The binder covered a surface of mixed strands and loops on a cupin type-2 domain-containing protein from Pontiella, from a largely hydrophobic pocket across to the target's C-terminal segment. Nothing was tested at the bench: all structures and effects on binding were computed predictions.

Target sequence: MDIYNVENGETVFDQDGCVGTRLYEAAGCEYVHLAIAPGGGIPEHALPLAVSFYVLEGRGRCTVSGAECEVSAGEMVECPPNEPRGWRNESAETLQVLVIKRAANRAGHELR

Starting binder sequence: GVEFSEEQIEEAREVVRDEMKFYEEYYENPYSLLSDEEIYNLLNSVIKIFGPEGFEEILKQLKIYLRMP

Here is the predicted structure of the unmutated complex.
């Protein structure tokens, strides 16, 4: 049994007060711990990957496909492939999010 | 936007192919068959977020962009 955490993970993103650490990858999925410092954020961007965001601690504003909502610990947001997504942390605490990036069908067909 | 040579487009395509290879097990790599125009647009998205730079820096930033959550 292997244990994956921020301390033994690979930093894969470190910009504008935001640090992403890859915890694990297999089976077309990548699991990233995302830490967003107070006042930090992730600019809107789009990838052909489906992404789930599960808030571990704190709260932040998530934008997906032009809709914006505050998301807090214990809540999850799903972002379809090729839709713009972004985050801002307007709070005084570090926002921590489990990010699950998943491969998607290039042809646009529903998977499964 | 910024103009890119055919060689630069192919270098960017290889970066995308390498960075996205992991997803190949379940689907074709989402970026492995991107057209020259799609690669061009991707590079311009990188510049929009990170600012204009020399091409080698844009390629480093492309790796960062592909790893964005």
């Amino acid at each position: 049994m292997d244990i994956y955490n921020v301390e033994n993970g690979e930093t894969v993103f470190d910009q504008d007060g935001c640090v992403g650490t890859r915890l694990y990858e297999a089976a077309g999925c990548e699991y990233v711990h995302l830490a967003i410092a107070p006042g930090g954020g992730i600019p809107e961007h789009a990838l052909p990957l489906a992404v789930s965001f599960y808030v571990l601690e704190g709260r932040g504003r998530c934008t997906v496909s032009g809709a914006e909502c505050e998301v807090s610990a214990g809540e999850m947001v799903e972002c379809p492939p090729n839709e713009p997504r972004g985050w801002r942390n307007e709070s005084a605490e570090t926002l921590q999010v489990l990010v699950i990036k998943r491969a998607a069908n290039r042809a646009g067909h529903e998977l499964r | 936007g910024v103009e890119f040579s055919e060689e630069q487009i192919e270098e960017a395509r290889e970066v995308v192919r390498d960075e996205m290879k992991f997803y190949e097990e379940y689907y074709e790599n989402p970026y492995s068959l991107l057209s020259d125009e799609e690669i061009y647009n991707l590079l311009n998205s990188v510049i929009k977020i990170f600012g204009p730079e020399g091409f080698e820096e844009i390629l480093k930033q492309l790796k960062i962009y592909l790893r964005m959550p």

The starting binder, the initial lead, had 69 residues and three helices. Its first helix lay against target residues Glu25 to Glu30, while its terminal Pro69 sat among target Leu34, Ile42 and Val99. Each design made several replacements in the current lead, the best binder up to that point.

The first design changed isoleucine 64 to asparagine, arginine 67 to lysine and methionine 68 to leucine, and ranked far lower. Ile64 and Met68 had both rested on target Phe13, and Arg67 on target Val12. Losing hydrophobic cover there may have mattered, but the variant could not be placed reliably, so its contacts were unknown.

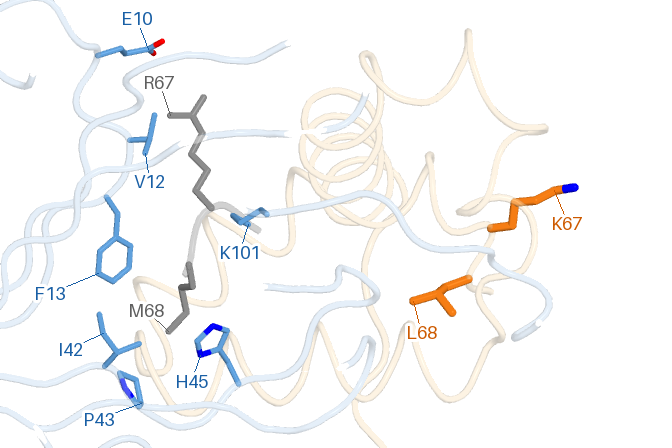
Methionine 68 to leucine and arginine 67 to lysine, overlaid on the earlier pose near target Val12 and Phe13, with old side chains gray, new ones orange and target residues blue. Dashes in these pictures mark polar contacts in a single prediction; some don't hold up in repeat predictions, and the text doesn't count them.

With tyrosine 26 to glutamine, tyrosine 27 to arginine, leucine 66 to tyrosine and arginine 67 to alanine, the modelled interface deteriorated sharply. The tyrosines had covered target Ala27, Gly28 and Ala103, and the Leu66 backbone had hydrogen-bonded to target Lys101. Again, no dependable pose emerged to explain the result.

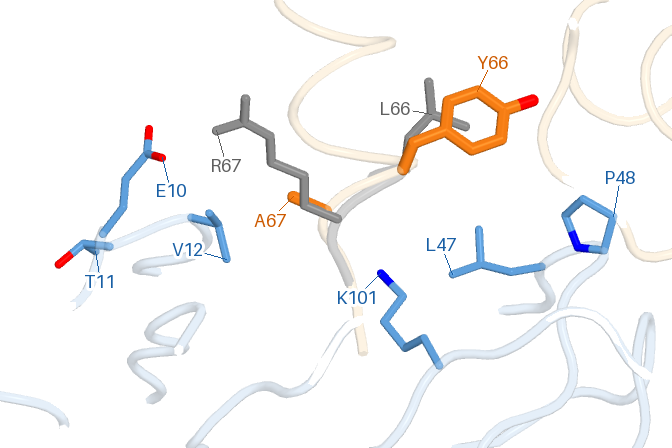
Arginine 67 to alanine and leucine 66 to tyrosine, near target Val12 and Lys101.

Tyrosine 27 to glutamate, asparagine 29 to glutamate, isoleucine 47 to valine and glutamine 61 to lysine together ranked higher and became the current lead. Glu27 kept the tyrosine's contact with target Ala103 and added a hydrogen bond to the target Ala104 backbone. Glu29 grazed target Arg106, so acidic groups may have suited this basic segment. Positions 47 and 61 made no lasting contact.

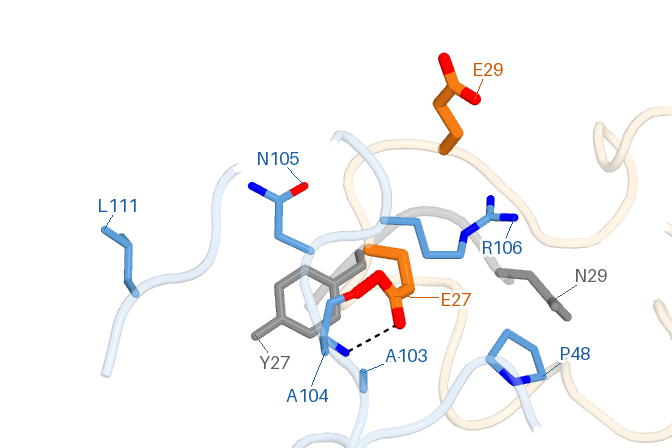
Tyrosine 27 to glutamate and asparagine 29 to glutamate, beside target Ala103, Ala104 and Arg106.

The modelled interface improved with proline 30 to serine, leucine 33 to lysine, tyrosine 40 to serine and serine 45 to glycine, all carried forward. Pro30 had only brushed target Arg106 in the preceding lead, whereas Ser30 bonded to it through the backbone, perhaps helped by a more flexible loop. Lys33 approached the same arginine, positions 40 and 45 stayed off the target, and Glu27 stopped packing against target Ala104.

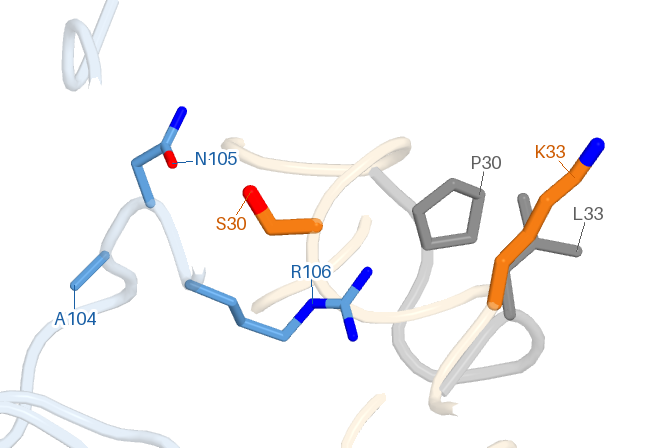
Proline 30 to serine and leucine 33 to lysine, overlaid near target Ala104 to Arg106.

Valine 2 to glutamate, methionine 20 to tyrosine, tyrosine 31 to glycine and isoleucine 49 to leucine left the rank essentially unchanged and were not kept. Positions 20 and 49 still met target Leu49 and Pro43, respectively. Glycine gave up Tyr31's hydrogen bonds to the target Pro48 and Ala104 backbones. New contacts, including binder Glu38 with target Asn82, may have compensated.

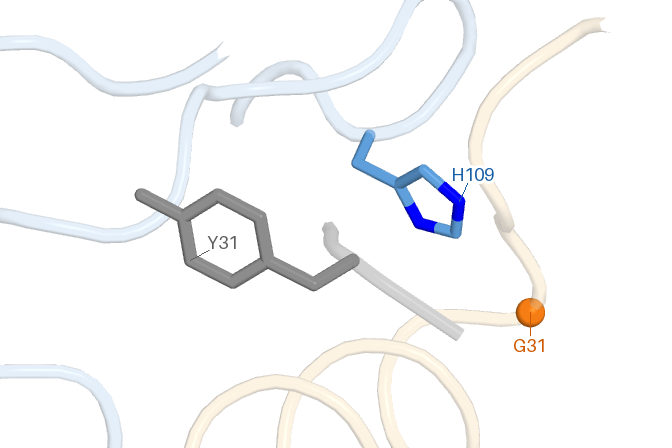
Tyrosine 31 to glycine, overlaid with target His109 drawn.

A design with isoleucine 64 to phenylalanine, tyrosine 65 to leucine and leucine 66 to isoleucine ranked lower. In this third helix, Phe64 added contact with target Gln15 and Ile66 preserved the backbone bond to target Lys101. Leu65 still reached target Leu47 but lacked the tyrosine's packing on target His45 and bond to the Ala46 backbone, a plausible cost.

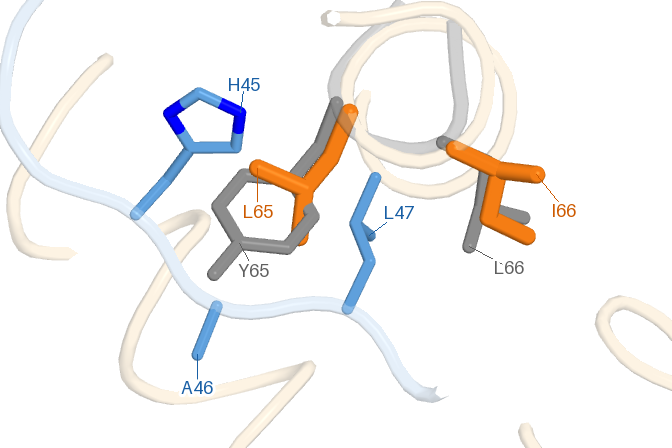
Tyrosine 65 to leucine and leucine 66 to isoleucine, beside target His45, Ala46 and Leu47.

Serine 30 to asparagine, tyrosine 31 to valine, leucine 34 to phenylalanine and isoleucine 49 to leucine caused the modelled interface to deteriorate. Positions 30 and 31 both disengaged, and position 34 moved from target Arg106 to Pro48. Since losing Tyr31 had been tolerated once, the wider release of this loop was a likelier explanation.

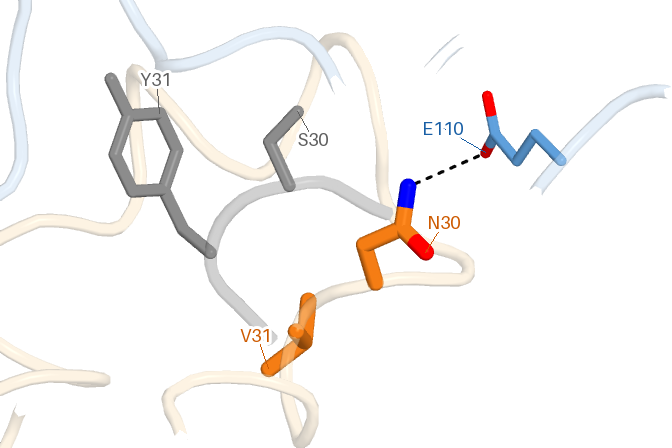
Tyrosine 31 to valine and serine 30 to asparagine, overlaid with target Glu110 drawn.

The rank fell with tyrosine 26 to lysine, tyrosine 31 to glycine, isoleucine 49 to leucine and tyrosine 65 to phenylalanine. Phe65 kept its ring against target His45 and Leu47 but had no hydroxyl for the Ala46 backbone. Lys26 left target Ala27 and Gly28, Gly31 made no contact, and binder Phe22 lost much of its packing, suggesting a loosened first helix.

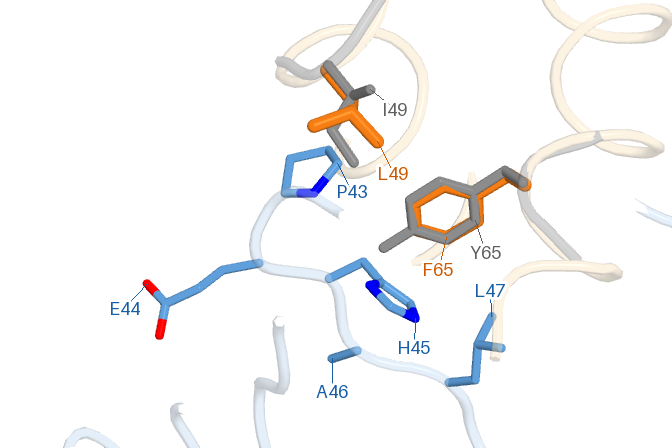
Tyrosine 65 to phenylalanine and isoleucine 49 to leucine, along target Pro43 to Leu47.

Combining phenylalanine 22 to tyrosine, leucine 34 to glutamine and proline 69 to valine gave a far lower rank. Phe22 had lain closely against target Glu25, Ala26, Gly28 and Cys29; tyrosine only skimmed them, perhaps lacking room for its hydroxyl. Gln34 left target Arg106. Val69 stayed in the pocket but exchanged target Phe13 and Ile42 for Phe53 and Arg85.

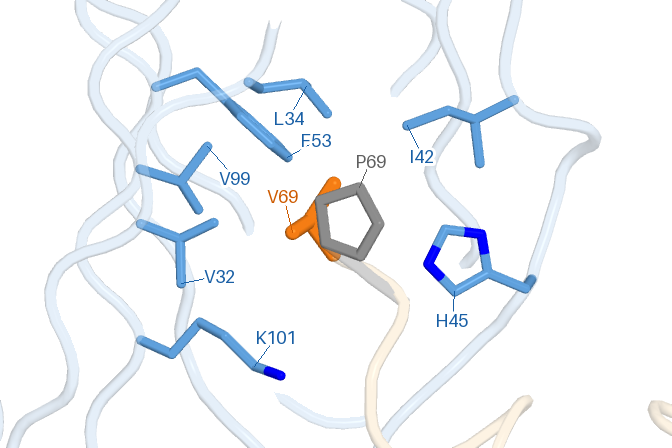
Proline 69 to valine, among target Leu34, Ile42, Phe53 and Val99.

The modelled interface deteriorated greatly with tyrosine 23 to threonine, leucine 42 to valine, isoleucine 49 to leucine and tyrosine 65 to glutamine. Tyr23 had spanned target Gly28, Leu49, Arg102 and Ala103 and hydrogen-bonded to Glu30; the short threonine reached only Ala103. Gln65 retained the bond to target Ala46 without the ring's packing, suggesting that polarity alone was insufficient there.

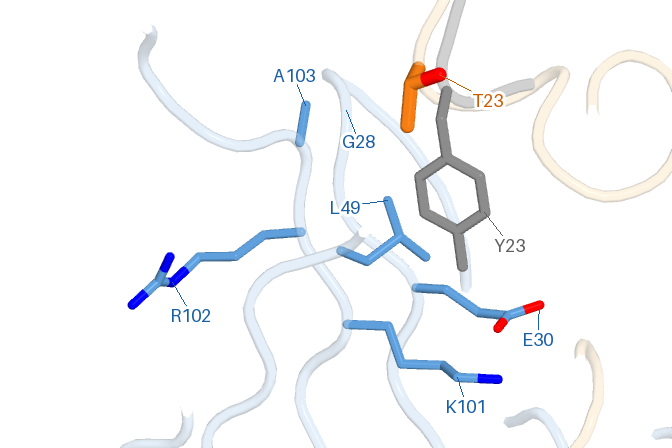
Tyrosine 23 to threonine, near target Glu30, Leu49 and Ala103.

Serine 5 to threonine, glutamate 27 to tyrosine and glycine 51 to proline ranked about level with the current lead, which was retained. The restored Tyr27 touched target Ala103 and Leu111, while binder Tyr23 lost target Gly28 and Arg102, possibly an even exchange. Positions 5 and 51 lay outside the interface.

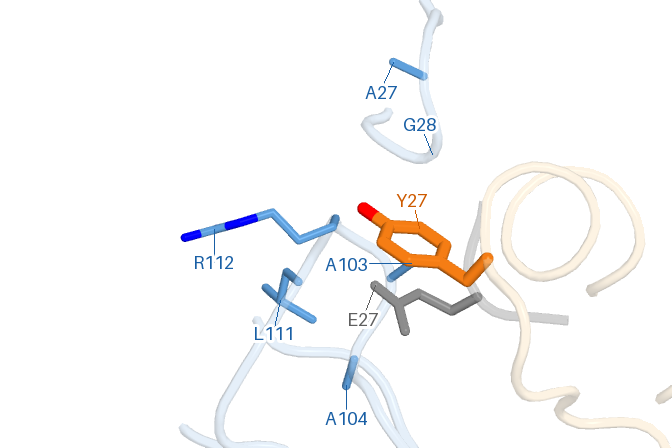
Glutamate 27 to tyrosine, near target Ala103 and Leu111.

Tyrosine 26 to glutamine, phenylalanine 50 to tryptophan, arginine 67 to tyrosine and proline 69 to tyrosine ranked much lower. Tyr69 reached further around the pocket, Trp50 bonded to target Gln15, and position 67 moved from target Val12 to Glu30. However, Gln26 disengaged and binder Phe22 slipped off target Ala26, Gly28 and Cys29. Added bulk apparently did not offset the disturbed first helix.

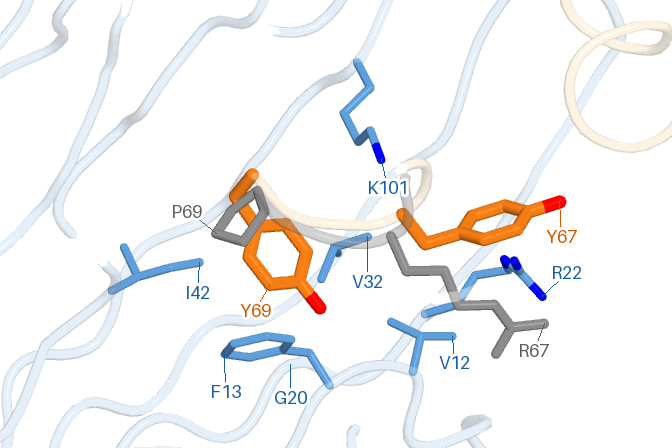
Proline 69 to tyrosine and arginine 67 to tyrosine, near target Val12, Phe13, Val32 and Ile42.

Serine 5 to threonine, glutamate 28 to proline and glycine 51 to proline improved the modelled interface, giving a new lead. None contacted the target steadily, but binder Glu27 gained target Asn105 and Ser30 bonded to the target Ala104 backbone. Thr5 and Pro51 had already appeared in a neutral design, which suggested, without proof, that Pro28 helped by stiffening the loop.

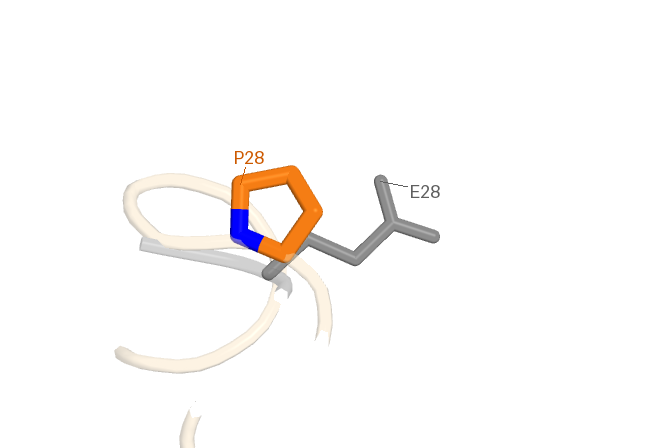
Glutamate 28 to proline, with no target residue near enough to draw.

A design carrying methionine 20 to tyrosine, serine 30 to asparagine, tyrosine 31 to valine and isoleucine 49 to leucine ranked lower. Tyr20 extended its reach to target Pro48, but Asn30 and Val31 again left the surface, removing both of their predecessors' bonds to target Ala104. Binder Glu27 also lost target Asn105, consistent with the loop acting as a unit.

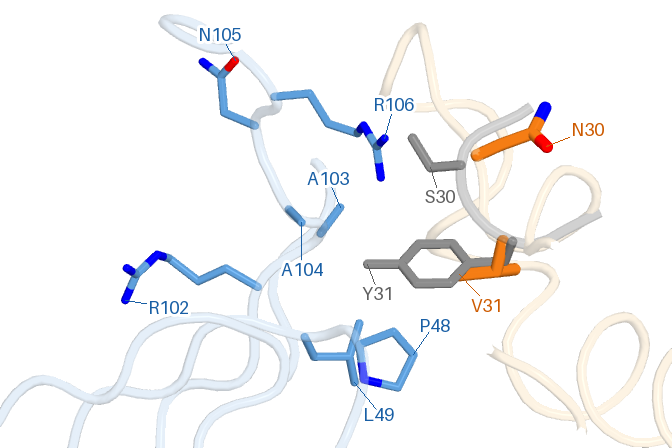
Tyrosine 31 to valine and serine 30 to asparagine, near target Pro48, Ala104 and Arg106.

After phenylalanine 22 to tyrosine, lysine 33 to glutamate, glutamate 38 to arginine and leucine 42 to glutamate, the modelled interface deteriorated severely. Tyr22 again fitted less closely, keeping only target Glu25. The charge reversal at 38 removed a salt bridge to target Arg106, and binder Ser30 lost its bond to target Ala104. Positions 33 and 42 had been marginal contacts.

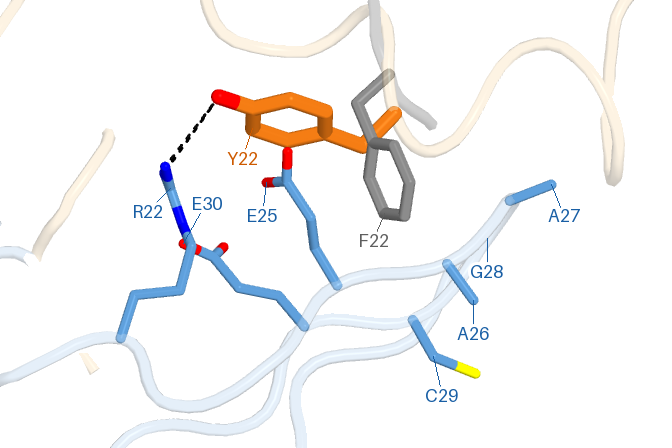
Phenylalanine 22 to tyrosine, beside target Glu25 to Glu30.

Tyrosine 23 to leucine, tyrosine 26 to leucine, tyrosine 31 to histidine and lysine 33 to arginine lowered the rank. Leu26 still covered target Ala27 and Gly28, and the Arg33 backbone bonded to target Arg106. Leu23 kept target Leu49 and Ala103 but could not hydrogen-bond to Glu30, and His31 detached. Hydrophobic packing thus seemed to replace only part of what the tyrosines supplied.

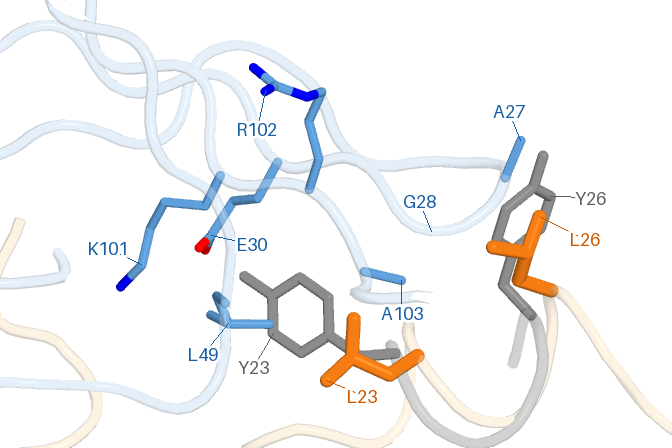
Tyrosine 23 to leucine and tyrosine 26 to leucine, near target Ala27, Gly28, Glu30 and Leu49.

The rank dropped steeply with tyrosine 31 to arginine, lysine 33 to arginine, isoleucine 49 to leucine and phenylalanine 50 to tyrosine. Tyr50 gained a bond to target Gln15, but neither arginine engaged, and binder Glu27 and Ser30 lost contacts with target Asn105 and Ala104. Positive charge may have been unwelcome beside this basic segment.

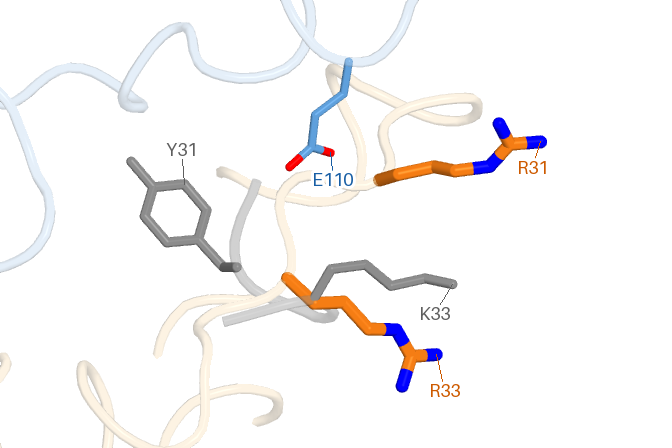
Tyrosine 31 to arginine and lysine 33 to arginine, overlaid with target Glu110 drawn.

Serine 30 to aspartate, tyrosine 31 to phenylalanine, lysine 33 to glutamine and tyrosine 65 to isoleucine ranked far lower. Phe31 preserved packing on target Pro48 and Ala103 but not the hydrogen bonds, while Asp30 and Gln33 made no stable contact. Ile65 scarcely reached target Leu47, so two regions appeared to loosen together.

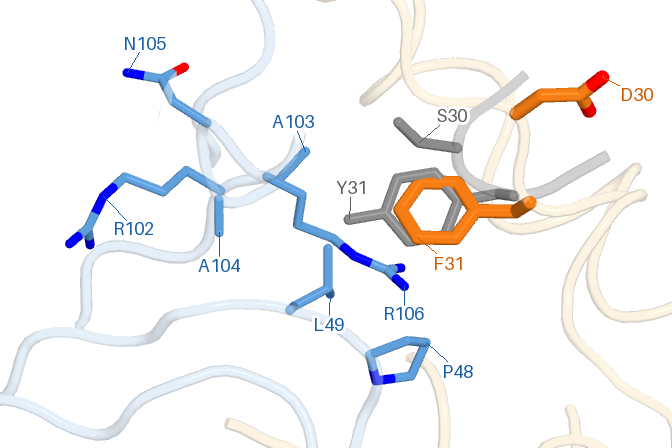
Tyrosine 31 to phenylalanine and serine 30 to aspartate, near target Pro48, Ala103 and Ala104.

With glutamate 27 to isoleucine, glutamate 38 to lysine and methionine 68 to isoleucine, the modelled interface deteriorated substantially. Ile27 kept target Ala103 but lost Ala104 and Asn105, and Lys38 forfeited the salt bridge to target Arg106. Ile68 remained against target Phe13 and His45, trading Pro43 for Ile42. The missing acids were plausible causes, though neither was tested alone.

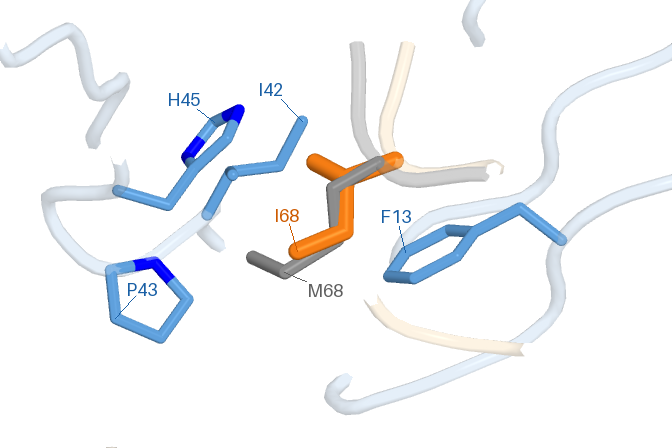
Methionine 68 to isoleucine, among target Phe13, Ile42, Pro43 and His45.

The best design overall was the lead that introduced Pro28. It ranked far higher than the start, with a confidently predicted interface, and carried the replacements Thr5, Glu27, Pro28, Glu29, Ser30, Lys33, Ser40, Gly45, Val47, Pro51 and Lys61.

Final binder sequence: GVEFTEEQIEEAREVVRDEMKFYEEYEPESYSKLSDEEISNLLNGVVKIFPPEGFEEILKKLKIYLRMP

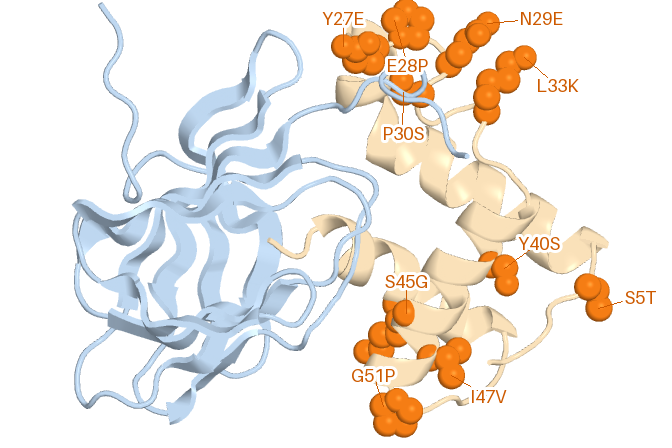
The final complex, with the target pale blue, the binder pale orange and side chains differing from the start as orange spheres.

Although grouped replacements left individual contributions uncertain, the predictions favored three anchoring regions. On the first helix, they favored Phe22 and Tyr26 lying over target Glu25 to Cys29, with Tyr23 combining broad packing and a bond to target Glu30. At the C-terminus, they favored Tyr65, offering a ring to target His45 and Leu47 and a hydroxyl to Ala46, with hydrophobic Ile64 and Met68 on target Phe13 and compact Pro69 in the pocket. Along target Ala103 to Arg106, they favored a proline-containing loop with small, polar Ser30 and, less strictly, Glu27 and Tyr31, supported by acidic Glu38. They weighed against a hydroxyl on the ring at 22, positive charge at 31 or 38, smaller side chains at 23 or 65, and extra pocket bulk accompanied by lost first-helix contacts.